# Mutating a helical minibinder against a Shewanella DUF413 protein

The target was a DUF413 domain-containing protein from Shewanella, possibly a single domain of it: MSNLKFRLSASHFYDDANFPRGFNRCGEFTRVQAELLTLYGLNMRALAAGMLLAENEEEQHFINVVNGIEAANTLIEFTWLKYMSLVTTPKRFFSLSGERNLSKQPALMPSSEY

The starting binder had 74 residues: HSEELEEFIEDIERLIKDFIEYFTKLYKRLLRRAKGGKGKKALKKFMRAFMKSLKNFMKMIEELIEEFIEEHHN

Co-folded model of the target and the binder:
Amino acid sequence: MSNLKFRLSASHFYDDANFPRGFNRCGEFTRVQAELLTLYGLNMRALAAGMLLAENEEEQHFINVVNGIEAANTLIEFTWLKYMSLVTTPKRFFSLSGERNLSKQPALMPSSEY
Amino acid sequence: HSEELEEFIEDIERLIKDFIEYFTKLYKRLLRRAKGGKGKKALKKFMRAFMKSLKNFMKMIEELIEEFIEEHHN
């Protein structure tokens, strides 16, 4: 943990819209994971979006994992994938009556990765 | 007091749960995609990725435990 090659972000990452009490108080992340999101989340997002180029193998592997090329094997990677899963998971619709089988989302569509 | 130990144990348990869930989902996706004779190759690739990640995961858990013990060494 102490020897991460992954670059520390220039400022803290927050997502008040999805986690109004912070990452640590939502019940989904450990304290270490919440800290990783806070300290590295801006760079995680930038690398995942292609807005920041990898400067080392750890960051390149992160990009490969996000793009579905490789399986996750670091806590940073597991943490970001969990974060993305939580913020991109479709919520139950308050659909109008008459829509057939809205609970049957495309079974072929895992959220994004792989 | 044992509150810090309990919280640490809960964090470790969550890390283990998340690790298992991730690879279980990956394995289930493999099963859904493996319809032909390519299933053996896909399973071998999965096993290699899983074993590599498990090694890293175990090292991470060991480091967290060592850091906790050192911080609370009396």

The site included target Thr30 to Gln33, the loop from Ala71 to Thr74, and helical residues Leu75, Phe78, Leu81 and Lys82. The binder's first helix ran across both regions, while its second lay beside the loop.

Every structure and outcome here was computed, and none was measured. Each variant was made from, and compared with, the best design so far, called the reference. Mutated residues always belong to the binder.

## Leu15 to Asn

Leu15 lay against target Thr30 and Gln33. With Asn there, predicted affinity fell sharply. The variant could not be placed reliably on the target, perhaps because the shorter, polar side chain left this space poorly filled.

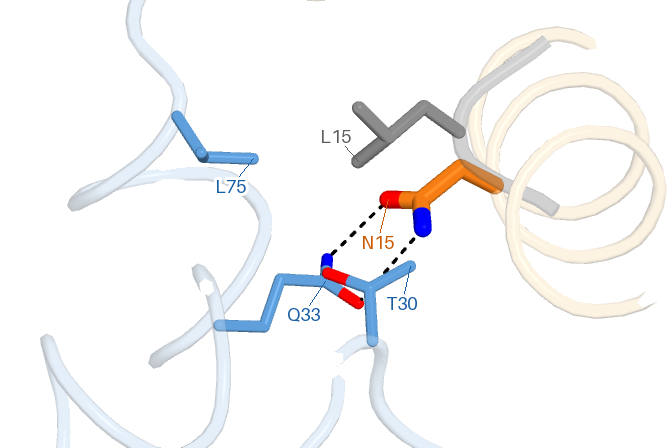
Leu15 to Asn near target Thr30, Gln33 and Leu75, with the old side chain gray, the new one orange and target residues blue. In every panel, a dashed line is a polar contact in that particular model; only those that persist from model to model count as bonds in the text.

## Met60 to Gln

Met60, on the second helix, rested on target Leu75. Gln was predicted to improve binding, and this variant became the reference. Gln60 kept that contact, reached target Thr74 and hydrogen-bonded to the Leu75 backbone. Its amide probably helped by offering a backbone partner while preserving much of methionine's reach.

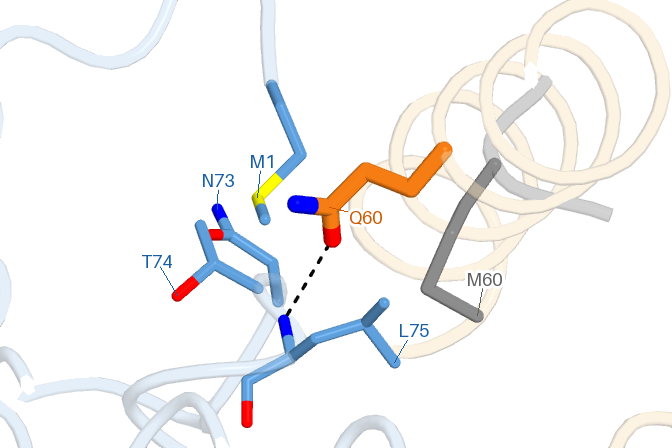
Met60 to Gln beside target Met1, Asn73, Thr74 and Leu75.

## Glu4 to Gln and Phe19 to Ile

Glu4 had no lasting target contact, while Phe19 leaned on target Phe78. The pair scored far below the reference in predicted binding. Ile19 still touched Phe78 and Gln4 stayed clear of the target, but binder Asp18 lost a hydrogen bond to target Gln33. A branched side chain may be a poor substitute for the ring, although neither mutation was tried alone.

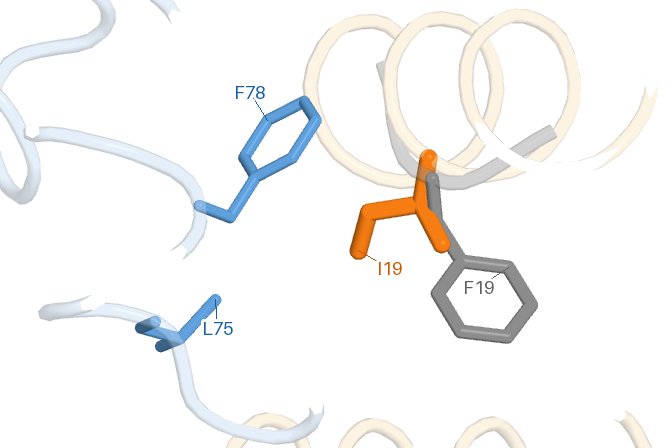
Phe19 to Ile with target Leu75 and Phe78.

## Phe23 to Glu and Asn56 to Thr

Phe23 also touched target Phe78, and Asn56 lay against target Asn73, hydrogen-bonding to its backbone. After these mutations, the binder was expected to bind much more loosely. No dependable complex emerged. A charge beside a hydrophobic patch could have been responsible, as could the loss of the Asn56 amide.

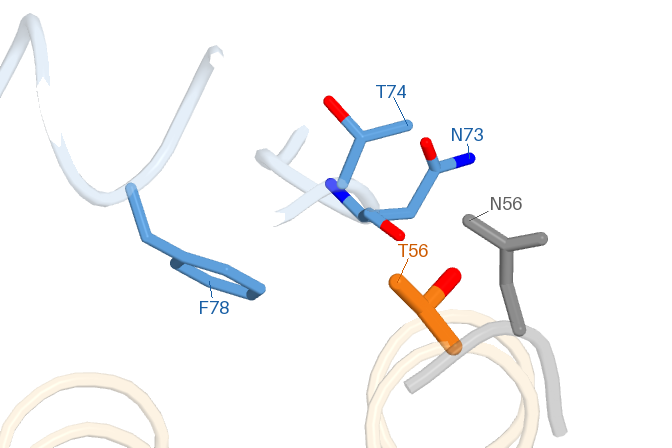
Asn56 to Thr, overlaid on the reference pose, with target Asn73, Thr74 and Phe78.

## Phe8 to Asn and Phe19 to Asn

Phe8 only grazed target Arg31, whereas Phe19 sat against target Phe78. The variant's computed affinity dropped steeply, and its position on the target was uncertain. Losing the ring at 19 was again a plausible cause, but removing these hydrophobic side chains might also have loosened the binder's own core.

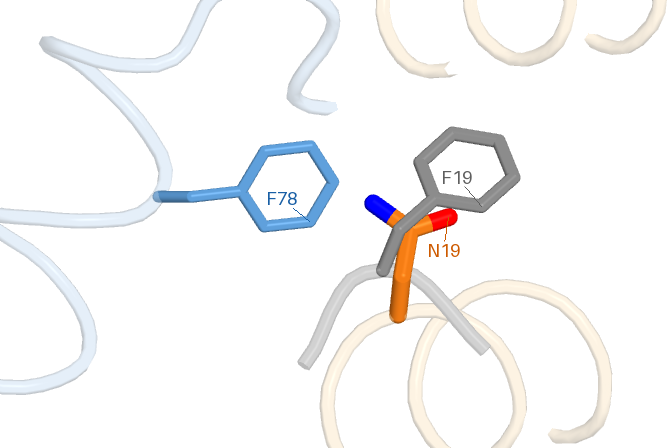
Phe19 to Asn next to target Phe78.

## Arg14 to Gln and Leu15 to Glu

Arg14 touched target Thr30 and hydrogen-bonded to the backbone of Gly27 and Glu28, but sat near the like charge of target Lys82. Leu15 contacted target Thr30, Gln33 and Leu75. Together the mutations improved predicted binding and were carried forward with Gln60 as the new reference.

Gln14 kept only the Thr30 contact. Glu15 lay against Thr30 and Gln33 and hydrogen-bonded to both, while binder Asp11 gained a hydrogen bond to the target Arg31 backbone. Relief of charge repulsion and better polar pairing may both have contributed. Unlike Asn, Glu perhaps had the length to fill position 15.

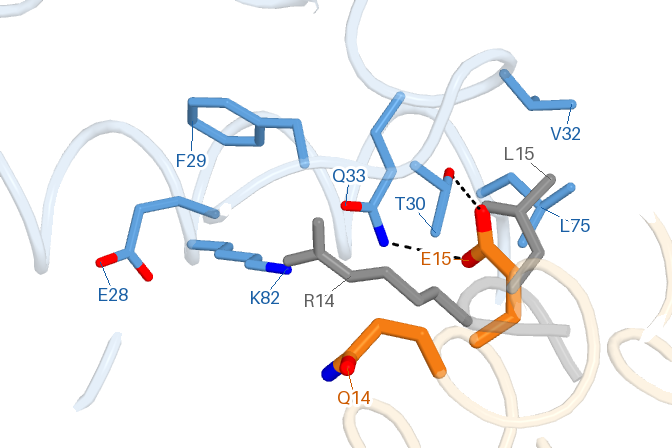
Arg14 to Gln and Leu15 to Glu among target Glu28, Phe29, Thr30, Val32, Gln33, Leu75 and Lys82.

## Lys45 to Arg and Phe57 to Leu

Lys45 made no persistent contact with the target, and Phe57 met target Leu75. Predicted binding placed this variant far below the reference. Neither new side chain engaged the target, and binder Glu15 lost its hydrogen bonds to target Thr30 and Gln33. The ring at 57 may have supported that neighboring network, though its effect was not isolated.

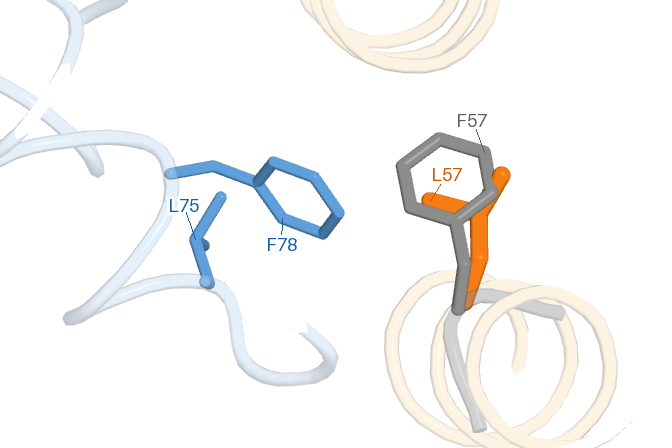
Phe57 to Leu near target Leu75 and Phe78.

## Arg32 to Lys and Lys35 to His

Arg32, on the first helix, and Lys35, in the following loop, both lay away from the target. After the mutations, the binder was expected to bind as before. The replacements also stayed out of the interface, and the reference was retained.

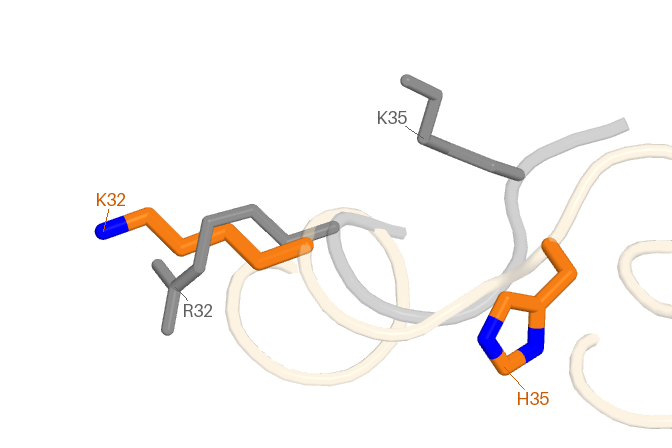
Arg32 to Lys and Lys35 to His, with no target residue near enough to draw.

## Glu7 to Arg and Phe23 to Trp

Glu7 rested against target Arg31 and formed a salt bridge with it, while Phe23 now touched target Ala71 and Phe78. The variant's predicted affinity was maintained, and the reference stood. Arg7 still touched Arg31 despite their like charges, and Trp23 kept only Ala71. Either both mutations were tolerated or their effects cancelled.

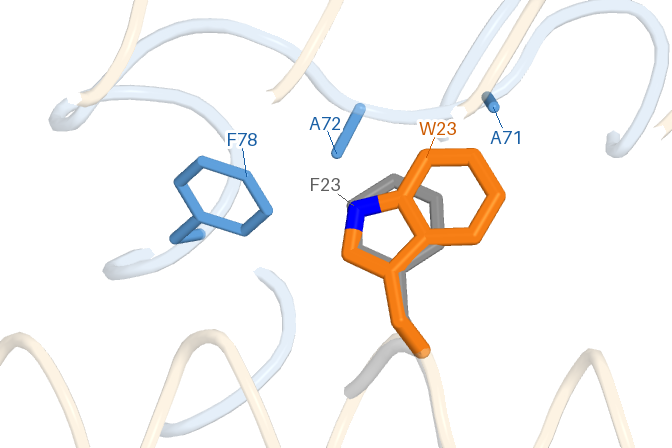
Phe23 to Trp with target Ala71, Ala72 and Phe78.

## Glu7 to Arg

Here only Glu7, the salt-bridge partner of target Arg31, was replaced. The mutation had essentially no effect on modelled binding and was not kept. Arg7 again lay against Arg31, suggesting that the bridge contributed little, perhaps because water screened the charges.

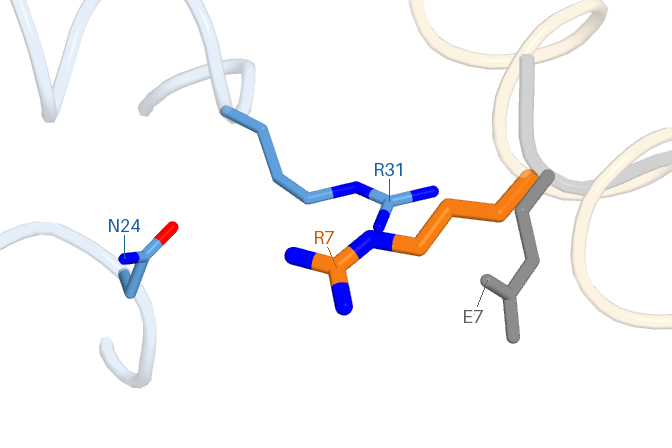
Glu7 to Arg beside target Asn24 and Arg31.

## Glu7 to Arg and Glu15 to Asp

The same replacement of Glu7, next to target Arg31, was combined with shortening Glu15, which hydrogen-bonded to target Thr30 and Gln33. This variant scored below the reference in predicted binding. Arg7 gained a hydrogen bond to target Asn24, but Asp15 held only Gln33, and binder Phe57 parted from target Leu75. Since Arg7 alone was neutral, Asp15 was the likely cause: it had the same charge as Glu but less reach.

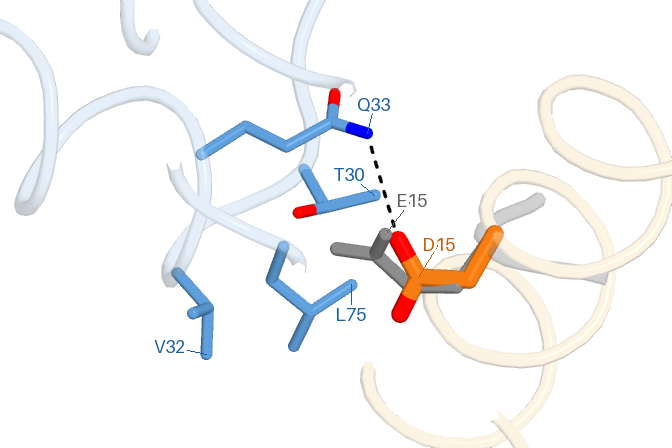
Glu15 to Asp with target Thr30, Val32, Gln33 and Leu75.

## Asp11 to Ser

Asp11 touched target Thr30 and held target Arg31 through both a salt bridge and a backbone hydrogen bond. After the change to Ser, the binder was predicted to bind more loosely. Ser11 merely brushed those residues, presumably being too short, as well as uncharged, to replace the carboxylate.

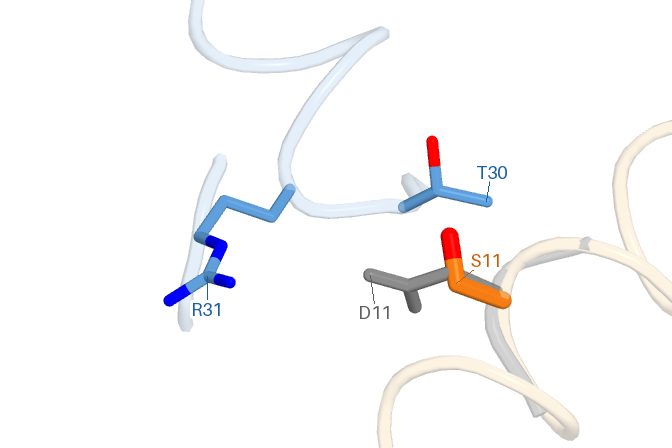
Asp11 to Ser near target Thr30 and Arg31.

## Phe23 to Trp

Phe23, which contacted target Ala71 and Phe78, was now mutated alone. Computed affinity stayed about the same, so the reference was unchanged. Trp23 again touched Ala71 without Phe78, implying that this position could take a larger ring and that its Phe78 contact was dispensable.

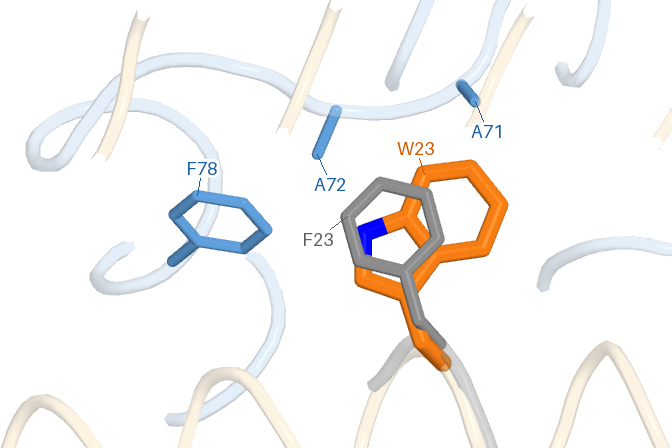
Phe23 to Trp alongside target Ala71, Ala72 and Phe78.

## Lys35 to His

Lys35, in the binder's loop, had no regular partner on the target. His made no appreciable difference to predicted binding and was not adopted. It too remained clear of the interface.

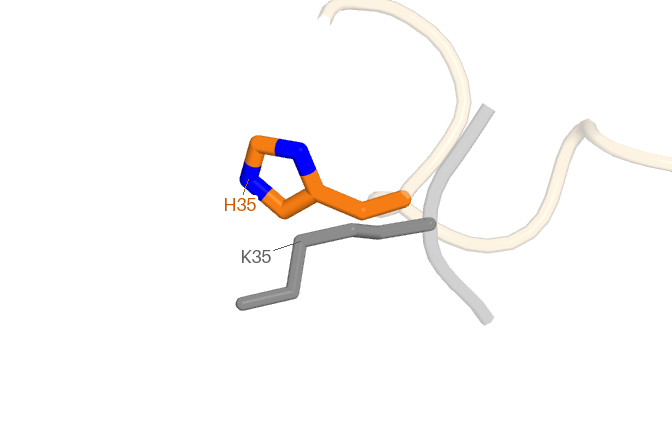
Lys35 to His, with no target residue within drawing range.

## Gln14 to Phe and Ala49 to Glu

Gln14 rested on target Thr30, and Ala49 just skimmed target Ala71. The calculations placed this variant below the reference. Yet Phe14 spread across target Glu28, Phe29 and Thr30, Glu49 settled against Ala71, and binder Lys52 gained a salt bridge to target Glu70. These contacts did not explain the decline.

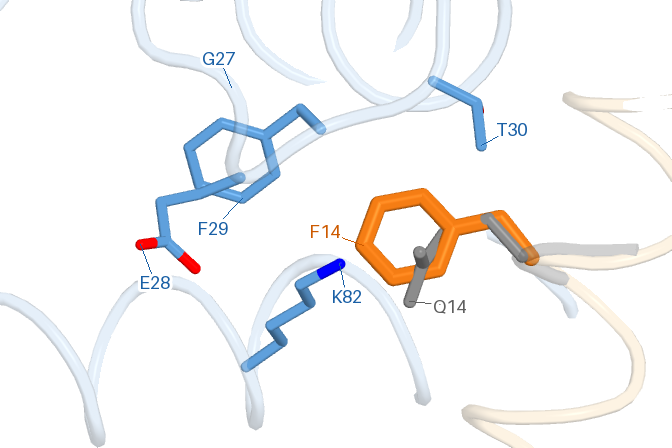
Gln14 to Phe with target Gly27, Glu28, Phe29, Thr30 and Lys82.

## Tyr22 to Arg and Glu63 to Ile

Tyr22 nestled against target Ala72, Phe78 and Leu81 and hydrogen-bonded to the Ala72 backbone. Glu63 made only glancing contact with target Met1. After both mutations, the binder was expected to bind far more loosely, and no reliable pose was found. Replacing a ring with a flexible, charged chain in that hydrophobic patch seemed the likelier cause.

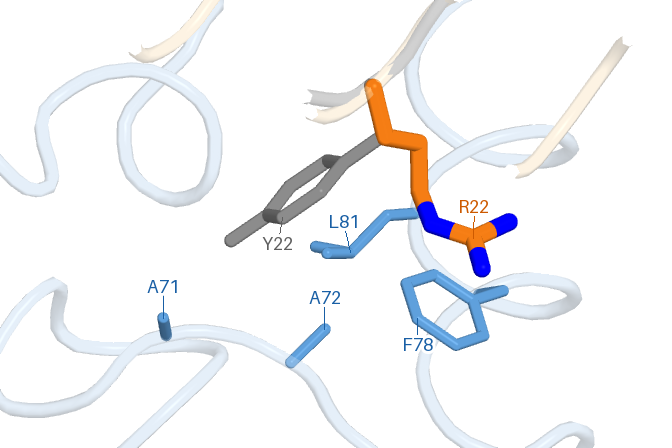
Tyr22 to Arg, superimposed on the reference pose, with target Ala71, Ala72, Phe78 and Leu81.

## Tyr22 to Ile

This time Tyr22 alone was changed, with its contacts to target Ala72, Phe78 and Leu81 at stake. Predicted affinity decreased greatly, and the complex again could not be modelled with confidence. Hydrophobicity alone was apparently insufficient, since Ile offered neither a flat ring nor a hydroxyl for the Ala72 backbone.

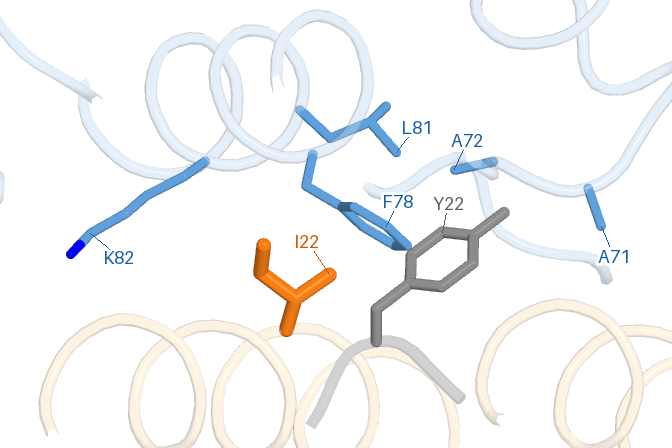
Tyr22 to Ile among target Ala71, Ala72, Phe78, Leu81 and Lys82.

## The resulting design and what the target favored

The best design carried Arg14 to Gln, Leu15 to Glu and Met60 to Gln. Its interface was confidently modelled, and its predicted binding was far better than that of the starting binder.

Final sequence: HSEELEEFIEDIEQEIKDFIEYFTKLYKRLLRRAKGGKGKKALKKFMRAFMKSLKNFMKQIEELIEEFIEEHHN

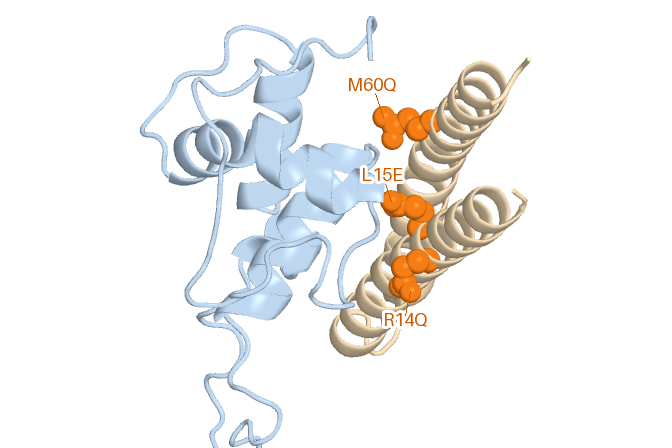
The final complex, with the target pale blue, the binder pale orange and the side chains that differ from the start as orange spheres.

Around target Thr30 to Gln33, the predictions favored polar side chains that could reach their partners: Asp at binder position 11 and Glu at 15, the latter introduced together with neutral Gln at 14. Binder Asp18, never mutated, linked target Gln33 and Lys82.

Around target Leu75, Phe78 and Leu81, they favored aromatic rings, most clearly binder Tyr22. Phe19 and Phe57 also appeared important, though they were only changed alongside other residues, and position 23 accepted Phe or Trp. Along the target backbone from Ala72 to Leu75, the modelled interface used hydrogen bonds from binder Tyr22, Ser53, Asn56 and Gln60, and Gln outperformed Met at 60.

The predictions argued against shortening binder side chains at 11 and 15, or trading the rings at 19, 22, 23 and 57 for aliphatic, polar or charged groups. The substitutions tried at 7, 32 and 35 made little difference, and extra contacts at 14 and 49 did not bring better predicted binding.